# Mutating a minibinder against an Lrp family transcriptional regulator

The target is an Lrp family DNA-binding transcriptional regulator from the Terrabacteria group, or possibly one domain of it.

Target sequence: MREILELLEKDSTLGHDTLATMTGRSVAEVTAQVEEWERAGVIRRYKAVVDWEKVDGDSGEVTAFIDVAVTPARGVGFDDVAERIARFDEVLSCYLVSGGHDLRCTVVGPNIRAVSDFVSRKLSTIDRVQATATHFVLKTHKRDGDSFSDPEPDHRLPVTP

Starting binder: GIMYSLEIILDTKEGTFSMDHRVSEKEAIKLIESFFEEIEKRGITEKNIKSLKITLEKEEEDQ

Predicted starting complex, target first:
Amino acid sequence: MREILELLEKDSTLGHDTLATMTGRSVAEVTAQVEEWERAGVIRRYKAVVDWEKVDGDSGEVTAFIDVAVTPARGVGFDDVAERIARFDEVLSCYLVSGGHDLRCTVVGPNIRAVSDFVSRKLSTIDRVQATATHFVLKTHKRDGDSFSDPEPDHRLPVTP
Amino acid sequence: GIMYSLEIILDTKEGTFSMDHRVSEKEAIKLIESFFEEIEKRGITEKNIKSLKITLEKEEEDQ
């Protein structure tokens, strides 16, 4: 059944009848399993991948990556701080990472000033947040496996009969 | 109170600007606001920027 999840993750518009055919299962089996995954929260939601640059051009929202160093506390992990940060609507992602910083987040706002204001007023002032480093995204080439570059032209010559 | 090390590194098509200050929380917010006012005065917009990094780090109280 795992392969149904893999197929849906690549193309969520596949109907249950198509999934059944592709996996050699009955439509009833596929439907029951997909509905159970939705109810159990294994499938969180469905969404479109949108290239907002094609919609808004240069006047769209700004994204920044934020490295967050968290003050160590005895017997306290980073999950509470990460969950607090993740509750902000401006925060699109928040990861516990290895390396020089503890958390890596992405933040969005209408412009660079708005993102900077969010960081300085709301993020950096959290008690256990020791340091933030904000890097503004200038161009997105690929995100979450989705390419935002136009396809390369096909440079192969056609095979002649 | 809590002191911060504020660093701003801005790289533009016209050049690089940097600042590094030890400031209180309120001073850090004011400095960031003043930084954006200054670059707007110089005609630096999101279209001119090659990179912008803003770092805020809480400093240990030494004393």

Every structure and outcome here is a model's prediction, not an experimental measurement.

## Round 1: Glu25Pro, Ile32Ala, Leu56Gln

Problem: Is the Glu25Pro, Ile32Ala, Leu56Gln variant predicted to retain less affinity than its parent, the starting binder?

Solution: Yes, far less, and it has no reliable pose. In the parent, helix residue Glu25 rests on target Thr125, Ile32 grazes the target, and strand residue Leu56 covers target Ser120 and Ser124. Proline may disturb the helix, while the other mutations remove hydrophobic surface.

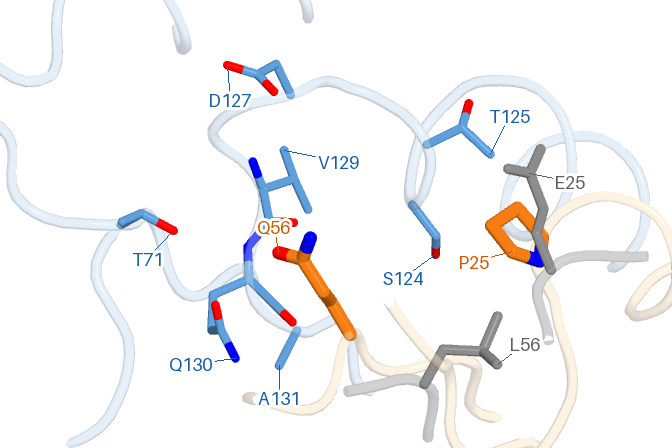
Leu56Gln and Glu25Pro overlaid on the parent's pose near target Ser124 and Thr125, with old side chains gray, new ones orange and target residues blue. Dashes in these pictures mark polar contacts in a single prediction; a bond that most other predictions lack is treated as absent in the text.

## Round 2: Glu57Gly, Lys58Glu

Problem: With Glu57Gly and Lys58Glu, is predicted binding tightened or loosened?

Solution: Greatly loosened, with no dependable pose. The parent's Glu57 lies against target Ala131, and Lys58 hydrogen-bonds to the backbone of target Ile126, Asp127 and Val129. Glutamate cannot donate those bonds, and glycine may make the strand too flexible.

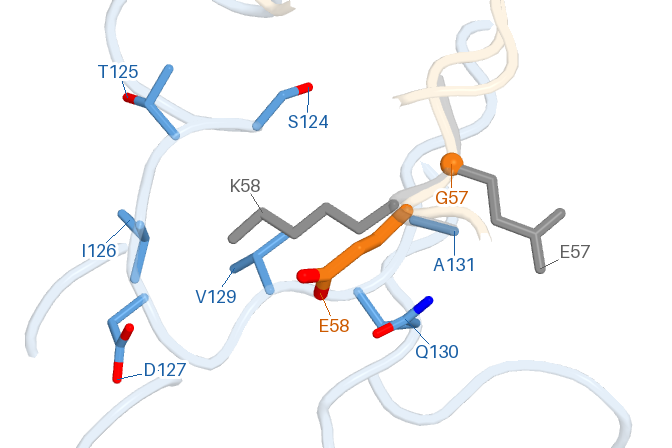
Lys58Glu and Glu57Gly overlaid on the parent's pose near target Ile126, Asp127, Val129 and Ala131.

## Round 3: Ile54Val, Lys58Phe

Problem: Do Ile54Val and Lys58Phe affect modelled binding?

Solution: They seem to: it weakens sharply, and the pose becomes uncertain. Ile54 pairs its backbone with target Thr134 and touches target Phe136. Valine shortens that reach, while phenylalanine lacks Lys58's hydrogen-bonding amine.

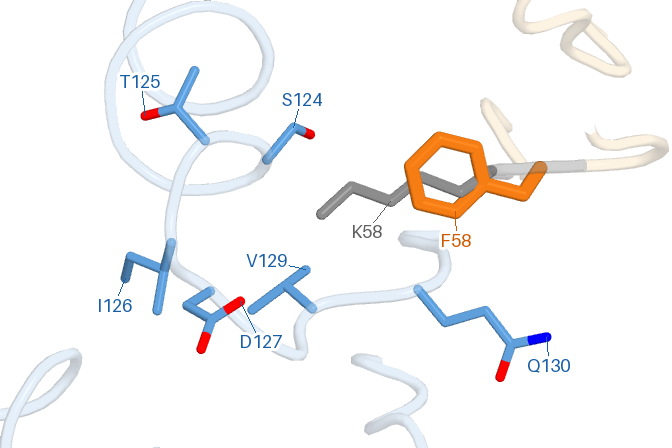
Lys58Phe beside target Ile126, Asp127 and Val129.

## Round 4: Glu57Leu, Lys58Leu

Problem: Are Glu57Leu and Lys58Leu predicted to be affinity-enhancing, affinity-reducing or neutral?

Solution: Strongly affinity-reducing, again without a trustworthy pose. Leucine might cover target Ala131, but it cannot bond to the target's loop as Lys58 does. Losing that lysine is the common thread of rounds 2 to 4, though it never changes alone.

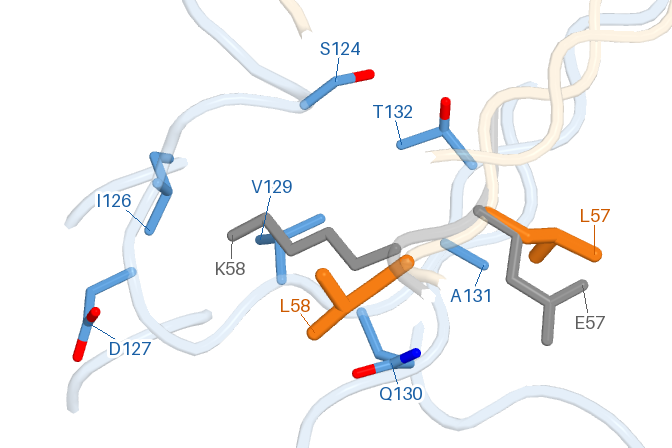
Lys58Leu and Glu57Leu overlaid on the parent's pose near target Asp127, Val129 and Ala131.

## Round 5: Glu14Asp, Lys53Thr

Problem: How does predicted affinity change with Glu14Asp and Lys53Thr?

Solution: It rises, and this variant becomes the parent. Position 14 makes no lasting target contact with either residue. Thr53 lies against target His135 as lysine did, and its branched side chain may steady the strand. Elsewhere, binder Lys47 gains contact with target Asp58.

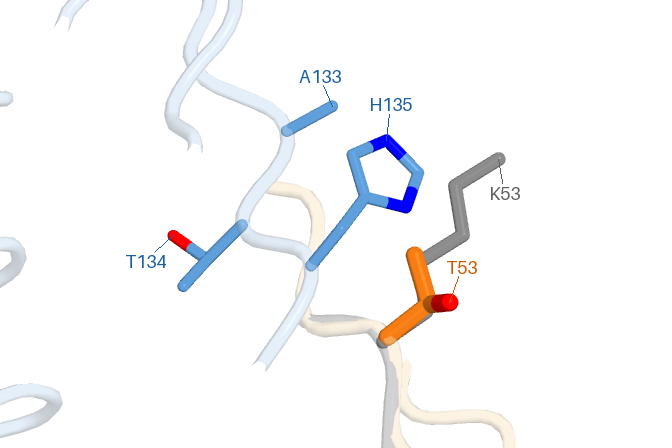
Lys53Thr beside target Thr134 and His135.

## Round 6: Phe36Arg, Glu46Asp, Lys47Glu, Glu57Ile

Problem: Do Phe36Arg, Glu46Asp, Lys47Glu and Glu57Ile leave less predicted affinity than the parent has?

Solution: Yes, much less, and no convincing pose emerges. The parent's Phe36 covers target Ile112, Arg113 and Ser116, while Lys47 forms a salt bridge with target Asp58. Arg36 and Glu47 could each face a like charge. The mutations at 46 and 57 also alter residues that touch the target, so the cause stays open.

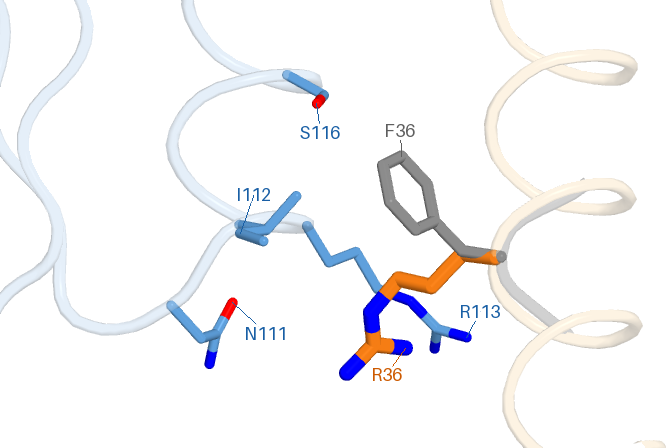
Phe36Arg overlaid on the parent's pose near target Ile112, Arg113 and Ser116.

## Round 7: Ile29Lys, Ile32Val, Ile54Ser

Problem: Do Ile29Lys, Ile32Val and Ile54Ser tighten or loosen modelled binding?

Solution: They loosen it greatly, leaving the pose unresolved. Ile29 rests on target Arg121, which could repel a lysine. Val32 trims a marginal contact, and serine may support the strand paired with target Thr134 less well than isoleucine.

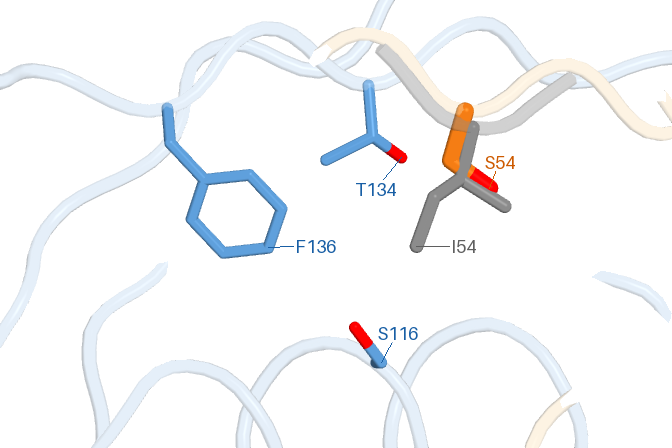
Ile54Ser near target Ser116, Thr134 and Phe136.

## Round 8: Ile32Val, Glu33Met

Problem: Do Ile32Val and Glu33Met alter predicted binding?

Solution: Apparently so: it weakens. Met33 spreads over target Arg113, Ser116 and Asp117, removing glutamate's like-charge encounter with Asp117 but also its salt bridge to target Arg121. Val32 no longer grazes target Ser120. Either loss could matter.

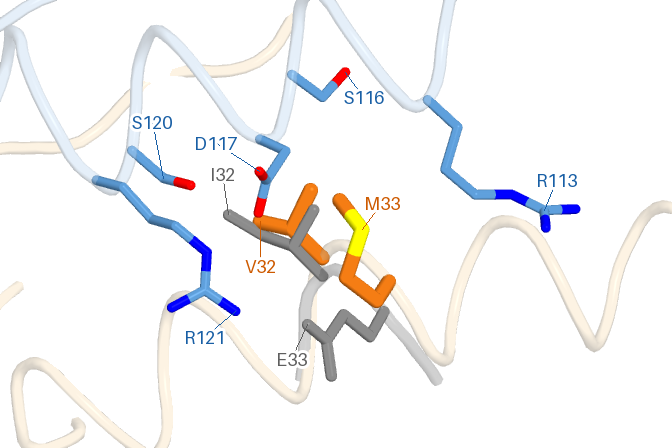
Glu33Met and Ile32Val near target Arg113, Ser116, Asp117 and Arg121.

## Round 9: Phe36Leu, Lys47Glu, Leu52Ile

Problem: Would you class Phe36Leu, Lys47Glu and Leu52Ile as enhancing, reducing or neutral for predicted affinity?

Solution: Reducing. Leu36 loses target Ser116, and Glu47 gives up the salt bridge to target Asp58. Ile52 keeps target Phe136 but loses Ile112, as does binder Glu46. Side-chain shape seems to matter here, as well as hydrophobicity.

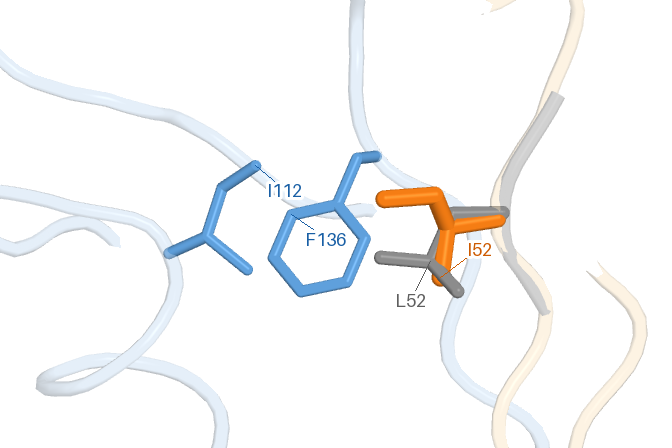
Leu52Ile beside target Ile112 and Phe136.

## Round 10: Glu37Gln, Glu57Phe

Problem: What happens to predicted affinity with Glu37Gln and Glu57Phe?

Solution: It falls. Gln37 only brushes target Arg113, as glutamate did, while Phe57 keeps target Ala131 and adds Gln130. These contacts do not explain the drop, though losing a negative charge near the arginine may contribute.

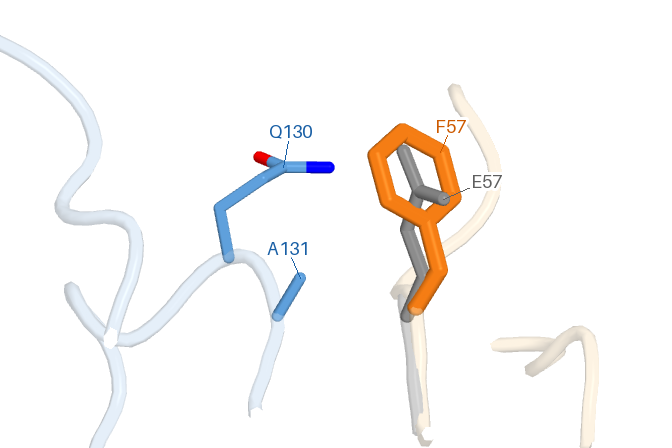
Glu57Phe beside target Gln130 and Ala131.

## Round 11: Phe36Glu, Glu46Leu, Ile49Val, Ile54Asn

Problem: Does the Phe36Glu, Glu46Leu, Ile49Val, Ile54Asn variant hold less predicted affinity than the parent?

Solution: Yes, far less, despite new contacts. Glu36 forms a salt bridge with target Arg113, and both Glu36 and Asn54 hydrogen-bond to target Ser116. Leu46 and Val49 reach target Leu138. However, position 36 lets go of target Ile112, and polar bonds may not repay the cost of burying polar groups.

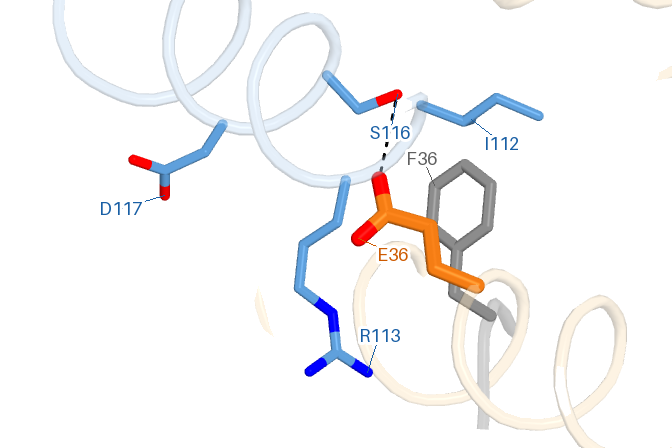
Phe36Glu near target Ile112, Arg113 and Ser116.

## Round 12: Ile29Ala, Glu46Lys, Lys50Gln

Problem: Is computed binding tighter or looser with Ile29Ala, Glu46Lys and Lys50Gln?

Solution: Tighter, by the look of it, and all three carry forward. Ala29 still meets target Arg121, and position 50 still skims target Leu138. Lys46 leaves target Ile112 to hover near Asp58, where positive charge may help. Binder Tyr4 and Ile54 gain contact with target Ser124 and Phe136 respectively, while Glu33 loses both its repulsion and its salt bridge. No single cause stands out.

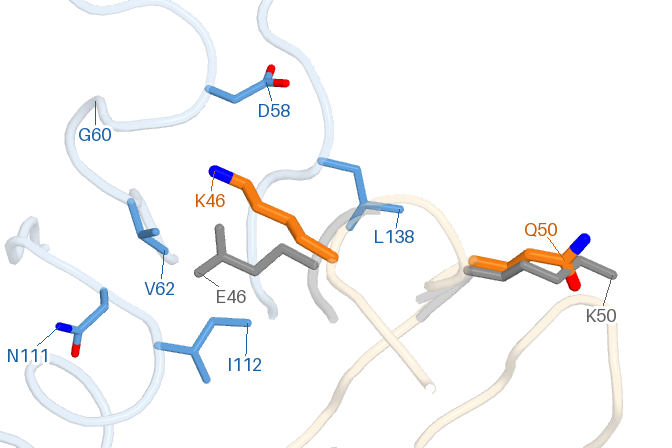
Glu46Lys and Lys50Gln near target Asp58, Ile112 and Leu138.

## Round 13: Glu33Met, Glu37Asp

Problem: Do Glu33Met and Glu37Asp make a difference to modelled binding?

Solution: They seem to: it improves, giving a new parent. Met33 lies across target Arg113 and Asp117, and Asp37 turns a faint contact with Arg113 into a salt bridge. Unlike in round 8, Glu33 has no bridge to sacrifice and Ile32 stays, which may explain the different result.

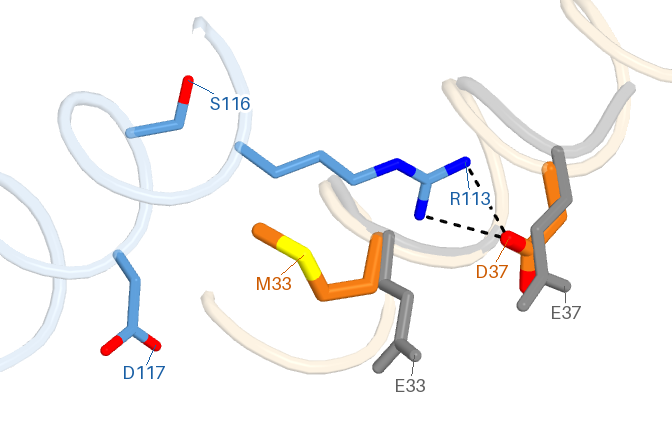
Glu33Met and Glu37Asp beside target Arg113 and Asp117.

## Round 14: Tyr4Arg, Ile32Leu, Leu56Tyr, Lys58Arg

Problem: Are Tyr4Arg, Ile32Leu, Leu56Tyr and Lys58Arg expected to enhance affinity, reduce it or leave it alone?

Solution: They are expected to reduce it heavily. Arg4 and Tyr56 both stop packing against target Ser124, and Leu32 slips off target Ser120. Arg58 still bonds to the target's loop backbone, trading Asp127 for Ser124 and Thr125. Binder helix positions 25, 29 and 33 lose contacts too, suggesting that the bulkier residues unseat the helix.

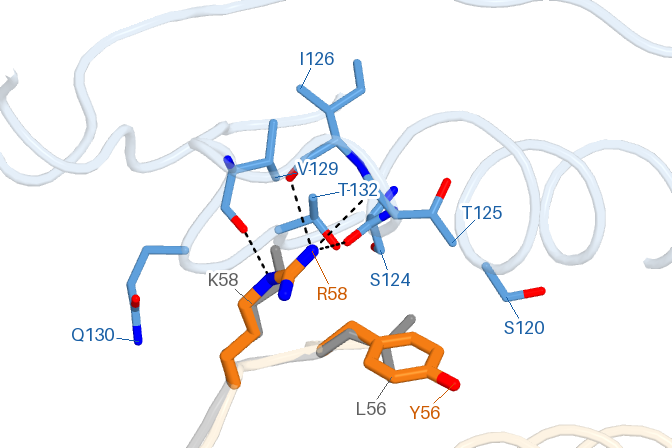
Lys58Arg and Leu56Tyr near target Ser120, Ser124, Ile126 and Val129.

## Round 15: Ala28Leu, Ile39Val, Lys46Phe, Glu57Arg

Problem: Which way does predicted affinity move with Ala28Leu, Ile39Val, Lys46Phe and Glu57Arg?

Solution: It rises, and all four join the parent. Leu28 newly reaches target Ser120, and Phe46 settles on target Ile112. Arg57 keeps target Ala131, while position 39 stays off the interface. Binder Met33 and Phe36 gain target Ser116, though Leu56 loses its side-chain contacts. Added hydrophobic coverage is a plausible reason.

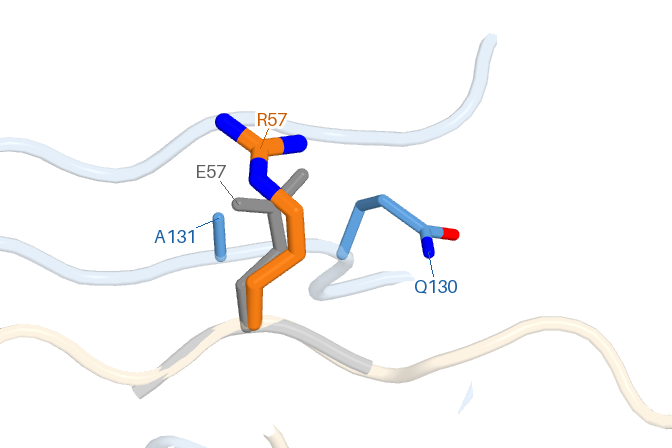
Glu57Arg beside target Gln130 and Ala131.

## Round 16: Leu56Phe, Arg57Lys

Problem: Is less affinity predicted with Leu56Phe and Arg57Lys than for the parent?

Solution: Yes, far less. Phe56 keeps the backbone bond to target Thr132 and adds contact with Val119, Ser120 and Ser124. Lys57 touches target Ala131 just as arginine did. The contacts offer no explanation, although the ring may be an awkward fit.

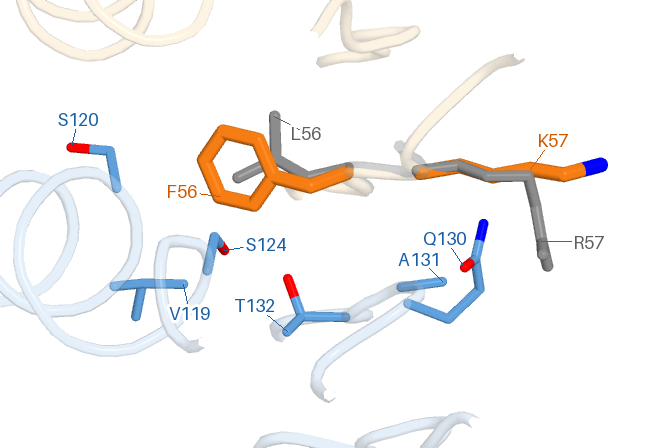
Leu56Phe and Arg57Lys near target Val119, Ser120, Ser124 and Ala131.

## Round 17: Ile32Gln, Ser51Val, Leu56Lys, Arg57Tyr

Problem: With Ile32Gln, Ser51Val, Leu56Lys and Arg57Tyr, does modelled binding tighten or loosen?

Solution: It appears to loosen, and the pose shifts. Lys56 abandons target Thr132 and takes up the loop bonds that Lys58 makes in the parent, suggesting that the strand slips out of register. Gln32 hydrogen-bonds to target Ser116 and Ser120, but Val51 and Tyr57 make no stable contact, and binder Phe36 loses target Ile112.

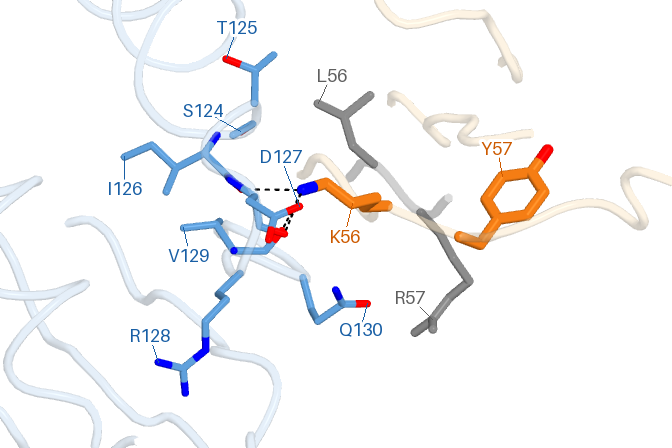
Leu56Lys and Arg57Tyr near target Ile126, Asp127, Val129 and Gln130, with the parent overlaid on the new pose.

## Round 18: Phe36Ser, Glu40Phe

Problem: Do Phe36Ser and Glu40Phe affect predicted binding?

Solution: They seem to: it weakens greatly. Ser36 keeps target Arg113 but loses Ile112 and Ser116. Phe40 gives up glutamate's salt bridge to Arg113 and finds no lasting contact, so the new ring does not stand in for the old one.

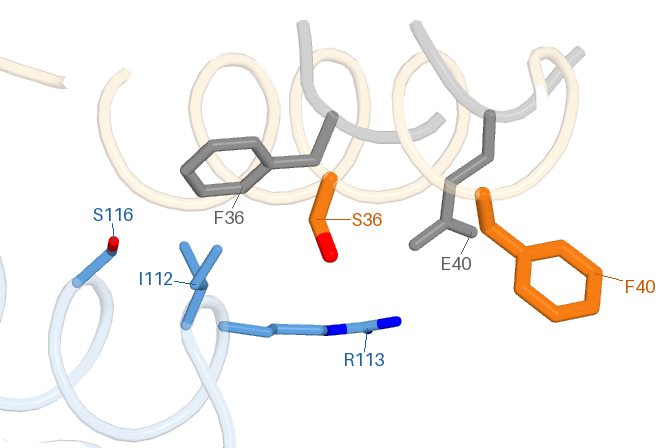
Phe36Ser and Glu40Phe near target Ile112, Arg113 and Ser116.

## The best design

The best design comes from round 15 and also carries the gains of rounds 5, 12 and 13. It is predicted to bind far better than the starting binder, with a confidently modelled interface.

Final sequence: GIMYSLEIILDTKDGTFSMDHRVSEKELAKLIMSFFDEVEKRGITFKNIQSLTITLRKEEEDQ

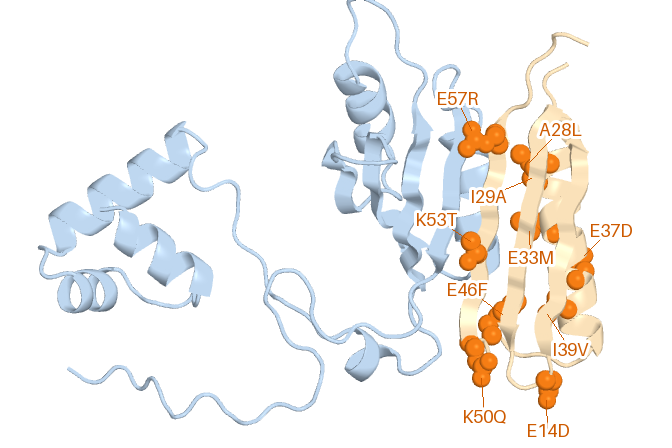
The final complex, with the target pale blue, the binder pale orange and side chains that differ from the start as orange spheres.

## What this target wants

These preferences are inferred from mutations made in groups. The predictions favor a binder strand spanning 52 to 58, paired with the target's backbone at Phe136, Thr134, Thr132 and Gln130. It does best with aliphatic Leu52, Ile54 and Leu56, with Thr53 hydrogen-bonding to target His135, and with Lys58 donating bonds to the backbone of the target's loop.

Against the target's helix, they favor hydrophobic cover: Phe36 and Phe46 on target Ile112, Met33 over target Arg113, Ser116 and Asp117, and Leu28 on target Ser120. Charges fit at the edges, with Asp37 and Glu40 paired to target Arg113, and Lys47 to target Asp58.

The predictions argue against replacing Phe36 or Lys58, placing polar residues at 54, or putting aromatic or polar residues at 56. Extra contacts alone are a poor guide, since several variants gain them and still lose predicted affinity.